A phenylalanine on one helix of the target, a DUF1330 domain-containing protein from Bacteroidota, is the landmark of this site, which also takes in several glutamates and a tryptophan. Everything said here about structure and binding came from computational prediction, not from measurement.

Target: MQLIQIFLPLIEKETKDFARNLYTEIRKELMENFGGITTYTRSPATGLWKEESDKTVKDKIIIYEVMAEDLNRDWWKQYKQNLEEQFQQDEIIIRTWKIDVL

Starting design, a 92-residue minibinder: DLKAWFRRKLGDEDGDRFFRLFAMIAGYYILRNVDEDEDAVATAAWREFRRRVANDDFGDYFDDDDEAERLFRAAFRRRFRRYRDFRRRFHQ

In silico complex, binder last:
Amino acid sequence: MQLIQIFLPLIEKETKDFARNLYTEIRKELMENFGGITTYTRSPATGLWKEESDKTVKDKIIIYEVMAEDLNRDWWKQYKQNLEEQFQQDEIIIRTWKIDVL
Amino acid sequence: DLKAWFRRKLGDEDGDRFFRLFAMIAGYYILRNVDEDEDAVATAAWREFRRRVANDDFGDYFDDDDEAERLFRAAFRRRFRRYRDFRRRFHQ
């Protein structure tokens, strides 16, 4: 199986209320496509400096995590672009690696 | 293009703020209504955008601005069609 983590920006500014609606729809879409989601929203990542995303010094990141039997790279490439447009980010980091679920 | 229009009207900082608002509204409305009529969804998104900006210092800029609405709808339609094509391509 593949474990996939999506690093989303935590929106705390002028669009925070609308961002809640968008996060809800993203969770719903991931549930429909993968049958489950794990969210990591209580420990935002703020000290690691995401150098792989340039000099990105974003205040906080939340993680949405799904599992899939196979990695559809074309689907994820386009979904990543959709997220980048929705959040107006030059890059949204998506990480994946192989796991065994016992 | 809508981002450039916002920047010209509002300056870079406020223009980018308004474009981010557009992007979040569009994302929300498209995700909820992917199977609906694109013009109807664009109208709903445009109304929501106007309601949201009505209490802003620049709210009056959009009350009777046909160019702003036209650019908004064009940008919204491109995103809506791209997302719908994405859904159709990978969802049978």

The binder's second helix lay across target Phe18, Glu25 and Gln88. Its third helix also reached Phe18, while its fourth ran past target Glu85, Glu29 and Trp75.

The first candidate carried Ala23Trp, and its predicted binding trailed that of the starting design. On the second helix, the alanine had rested against target Gln88. The indole added contacts with target Glu85 and Gln86 and a hydrogen bond to the Glu85 backbone, but binder Arg79 lost its own bond to that backbone and binder Arg20 left Gln88. The ring probably displaced useful neighbours.

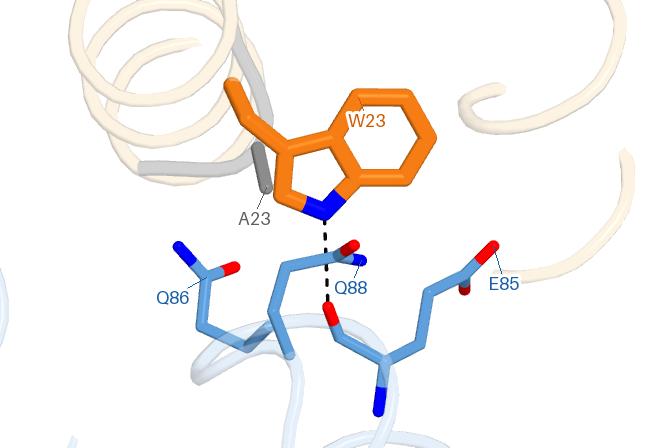
Ala23Trp beside target Glu85, Gln86 and Gln88, with the old side chain gray, the new one orange and target residues blue. The close-ups each come from a single predicted structure, whose polar contacts are dashed; the description keeps to bonds found in a majority of the models.

The Met24Leu variant outperformed the starting design in modelled binding and was carried forward. Methionine had reached from the second helix to target Ala19, Leu22 and Phe87, whereas leucine met Ile11. Binder Arg79 gained a salt bridge to target Glu85, and binder Arg17 left target Glu14. A less flexible hydrophobic side chain may have suited this patch, though the contacts alone did not explain the gain.

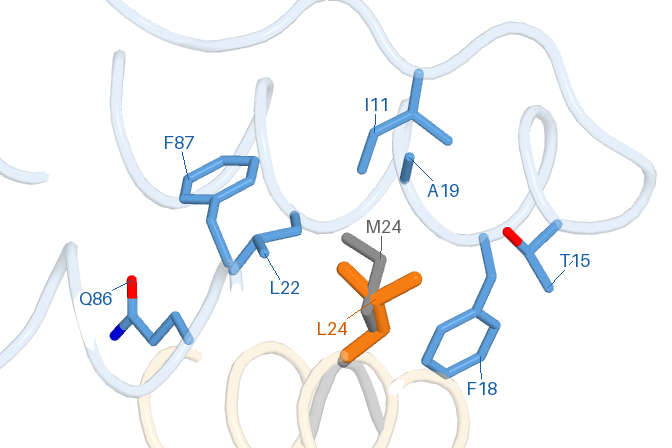
Met24Leu among target Ile11, Ala19, Leu22 and Phe87.

Ala23Ser against the best design so far was a tie in predicted binding, so alanine stayed. Serine kept the contact with target Gln88 and added a hydrogen bond to it, perhaps offset by the loss of binder Arg79's bond to the target Glu85 backbone.

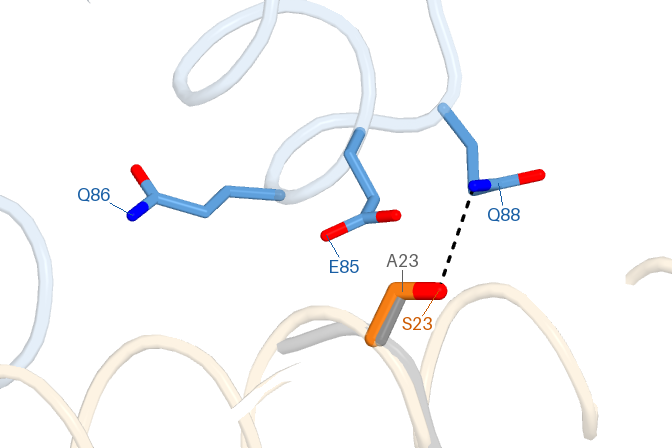
Ala23Ser near target Glu85, Gln86 and Gln88.

Computed binding by Tyr28Trp + Tyr83Trp fell behind that of the best design so far. On the second helix, position 28 kept target Phe18 and Asn21 but lost Glu25. On the fourth, position 83 gave up its hydrogen bond to target Glu29 and lay against Tyr79 and Asn82 instead. Losing either glutamate contact could have mattered, as could the departure of binder Arg20 and Ala23 from target Gln88.

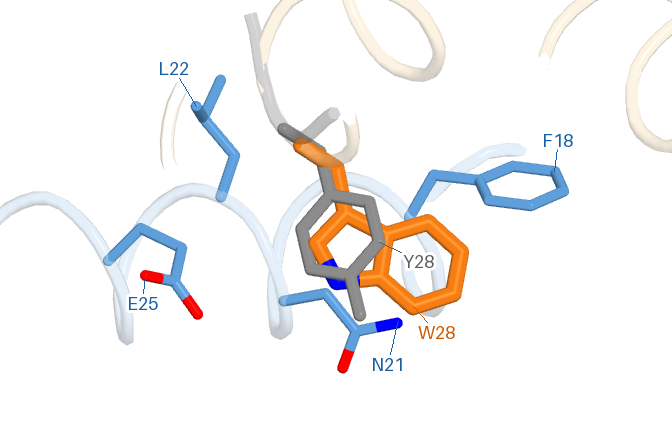
Tyr28Trp with target Phe18, Asn21, Leu22 and Glu25.

The Tyr83Asn variant paralleled the best design so far in expected binding and was not kept. The short amide lost the hydrogen bond to target Glu29 and only grazed Asn82. Binder Gln92 picked up target Asn33 and Trp75, which may have compensated.

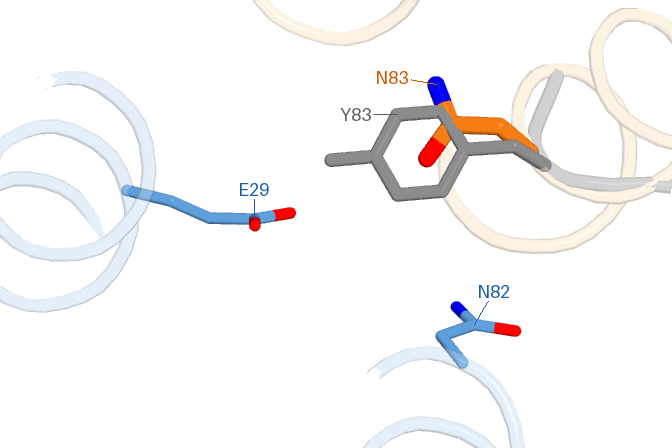
Tyr83Asn with target Glu29 and Asn82.

Between Phe86Val and the best design so far, predicted binding was even, and phenylalanine remained. From the fourth helix, valine touched the same target residues as the ring had, Trp75, Gln78 and Tyr79, and its backbone gained a hydrogen bond to Trp75. An aromatic side chain seemed unnecessary here.

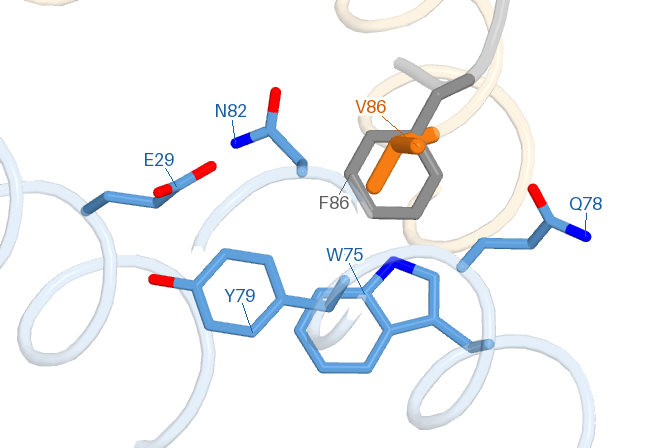
Phe86Val facing target Trp75, Gln78 and Tyr79.

With Ala23Arg + Leu24Ala, modelled binding lagged far behind that of the best design so far. The original residues had touched target Gln88 and Ile11 respectively, but the variant could not be placed reliably, so there were no new contacts to read. Crowding at position 23 and lost hydrophobic bulk at 24 were both plausible causes.

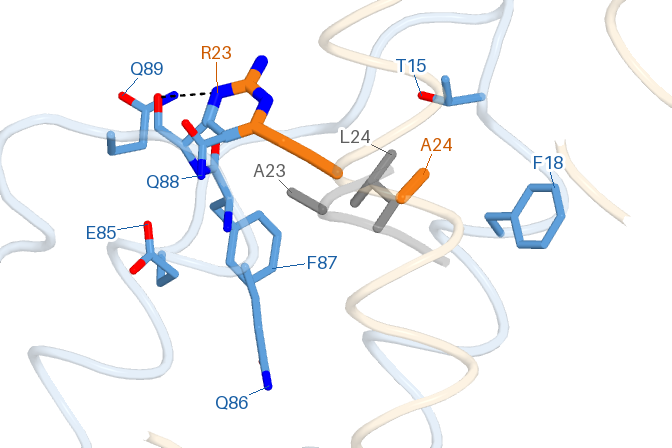
Ala23Arg + Leu24Ala with target Thr15, Phe18, Gln86, Phe87 and Gln88.

The Arg52Ala variant bettered the best design so far in predicted binding, and the mutation joined Met24Leu. This third-helix arginine had formed a salt bridge with target Asp17 and leaned on Phe18; alanine kept only the Phe18 contact. Binder Leu21 now met that ring as binder Tyr28 and Tyr29 left it, and binder Leu24 reached target Thr15. The repacking was apparently worth more than the salt bridge, a kind of bond that often contributes little when exposed to water.

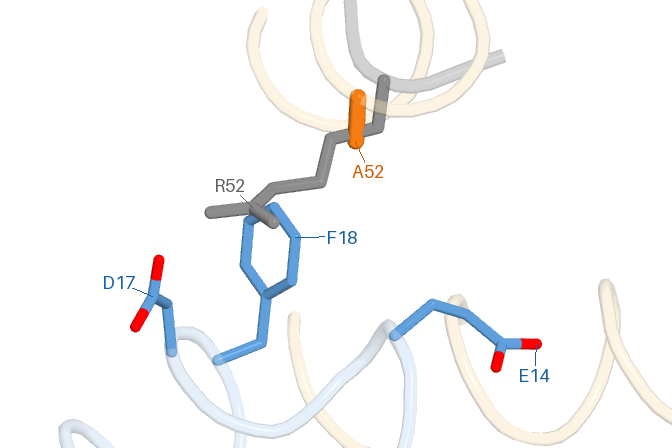
Arg52Ala near target Glu14, Asp17 and Phe18.

Tyr28Leu versus the best design so far came out level in computed binding, and tyrosine was retained. Leucine held target Asn21 but lost Glu25, which suggested that the ring's contact with that glutamate counted for little.

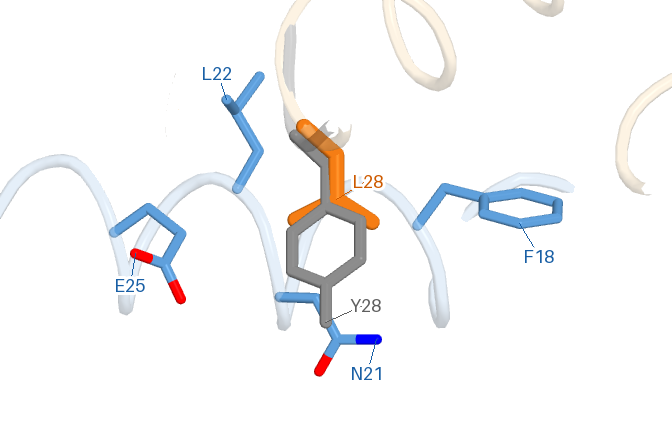
Tyr28Leu beside target Phe18, Asn21, Leu22 and Glu25.

Binding by the Ala23Thr variant was predicted to trail that of the best design so far. Threonine exchanged alanine's contact with target Gln88 for a hydrogen bond to the backbone of target Gln86. Taken with serine and tryptophan, this implied room for only the smallest side chains, even when a larger one brought a hydrogen bond.

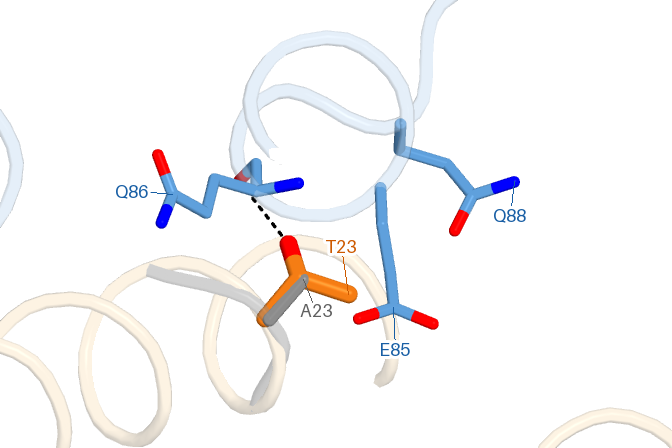
Ala23Thr beside target Glu85, Gln86 and Gln88.

The Leu21Val variant matched the best design so far in modelled binding and was set aside. The shorter side chain on the second helix lost target Thr15 but still touched Phe18, presumably the more important partner.

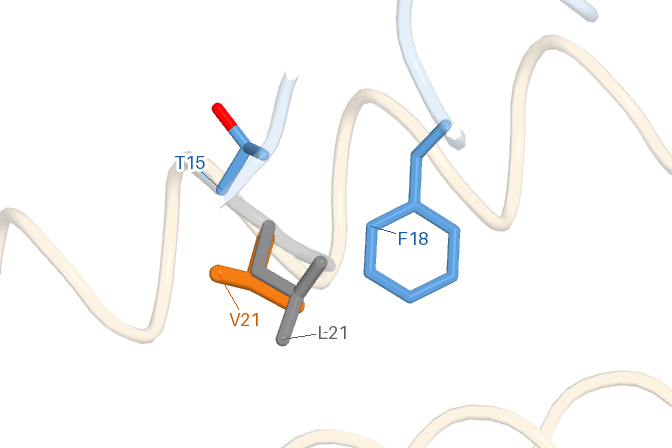
Leu21Val with target Thr15 and Phe18.

For Tyr83Gln + Phe86Leu against the best design so far, the predicted binding advantage went to the variant, and both mutations were kept. Tyrosine had hydrogen-bonded to target Glu29 alone, whereas glutamine, whose amide can both donate and accept, bonded to Glu29 and Asn82. Leucine preserved the packing against target Trp75, Gln78 and Tyr79 and added a bond from its backbone to Trp75. Binder Leu31 also reached target Ile26, although binder Arg79 lost its salt bridge. Neither mutation was tried alone, so the credit belonged to the pair.

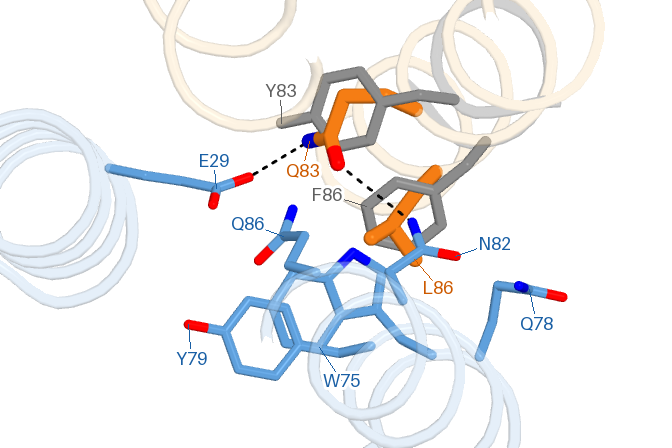
Tyr83Gln + Phe86Leu among target Glu29, Trp75, Gln78, Tyr79 and Asn82.

Expected binding by the Arg82Asn variant resembled that of the best design so far, which stayed in place. The fourth-helix arginine had made a salt bridge to target Glu85 and a hydrogen bond to target Asn82, while its replacement only brushed the latter. The contacts did not explain why those losses cost so little.

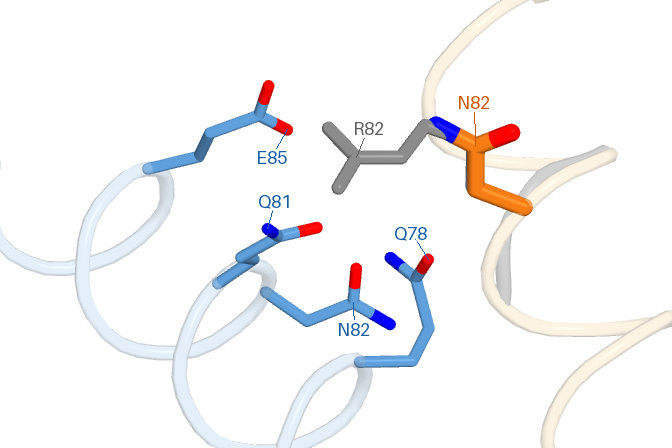
Binder mutation Arg82Asn opposite target Gln78, Gln81, Asn82 and Glu85.

The Gly27Tyr + Arg32Asn candidate underperformed the best design so far by a wide margin in predicted binding. On the second helix, glycine had scarcely met target Leu22 and Gln86, and tyrosine pressed against both. Asparagine still touched target Glu25 but lacked arginine's salt bridge to it. Binder Ala23 and Leu24 lost target Gln86 and Ala19 respectively. The ring may have wedged the helix away, the lost charge may have hurt, or both.

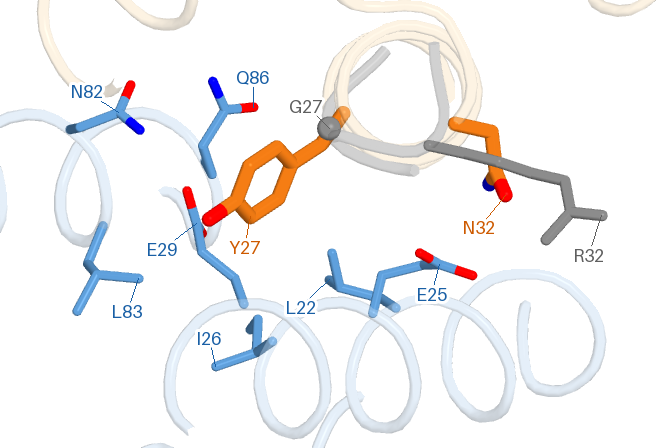
Gly27Tyr + Arg32Asn with target Leu22, Glu25, Ile26 and Gln86.

When Leu31Arg was set against the best design so far, computed binding favored the existing design. Arginine kept this second-helix position's contacts with target Glu25 and Ile26, adding a salt bridge to Glu29 and a hydrogen bond to Gln86. However, binder Arg78 lost its bridge to target Glu85, and binder Arg82 its bond to target Asn82. Placing a charge against the hydrophobic Ile26 may also have cost more than the new bonds repaid.

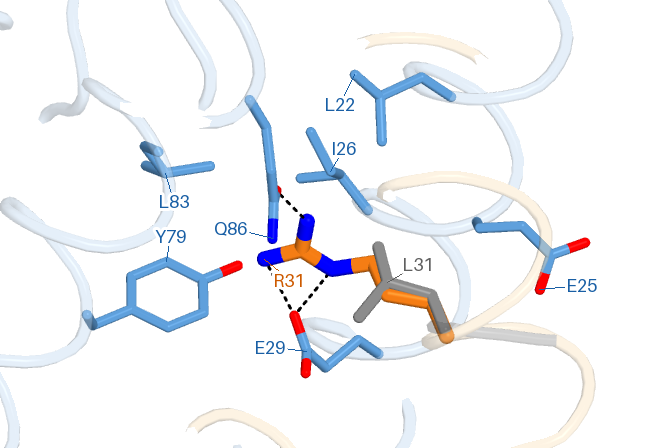
Leu31Arg among target Glu25, Ile26, Glu29 and Gln86.

Predicted binding by the Tyr28Phe variant was much like that of the best design so far, and tyrosine stayed. Both rings lay against target Asn21 and Glu25, so the hydroxyl appeared dispensable.

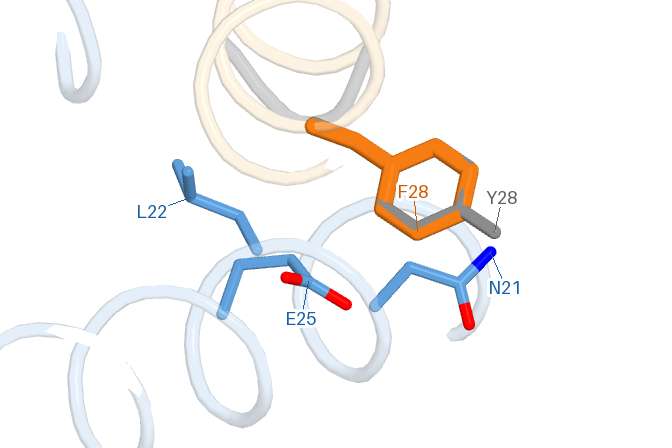
Tyr28Phe beside target Asn21, Leu22 and Glu25.

The best design overall was Met24Leu + Arg52Ala + Tyr83Gln + Phe86Leu. Its interface was modelled with confidence, and its predicted binding was far better than that of the starting design.

Final design: DLKAWFRRKLGDEDGDRFFRLFALIAGYYILRNVDEDEDAVATAAWREFRRAVANDDFGDYFDDDDEAERLFRAAFRRRFRRQRDLRRRFHQ

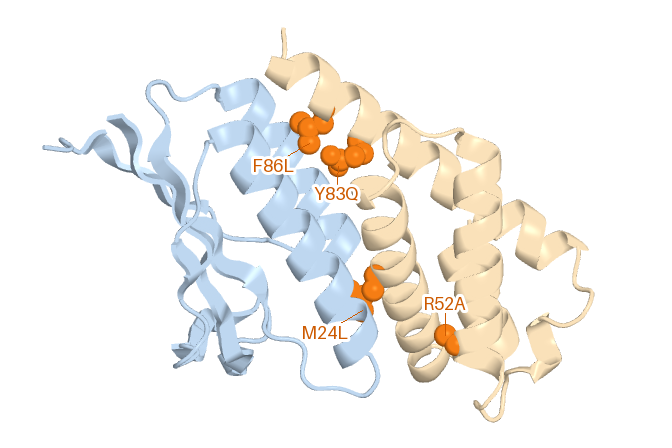
The final complex, with the target pale blue, the binder pale orange and the side chains changed from the start as orange spheres.

Around target Phe18, the predictions favored compact hydrophobic side chains: binder Leu21, Leu24, Ile25 and Ala52, with Leu24 also covering target Ile11, Thr15 and Ala19. On the fourth helix they favored glutamine at 83, bridging target Glu29 and Asn82, paired with leucine at 86 against target Trp75, Gln78 and Tyr79, while binder Phe90 lay on Trp75 as well. Between these patches, leucine was preferred to arginine at binder position 31, next to the salt bridge from binder Arg32 to target Glu25. Binder position 23 did best as alanine or serine, whereas 21 tolerated valine, 28 leucine or phenylalanine, and 82 asparagine.

The predictions argued against larger side chains at 23 and against three pairings: tryptophans at 28 and 83, arginine at 23 with alanine at 24, and tyrosine at 27 with asparagine at 32. On the whole they favored a close fit that left neighbouring contacts useful, and an extra hydrogen bond or salt bridge was no guarantee of a gain.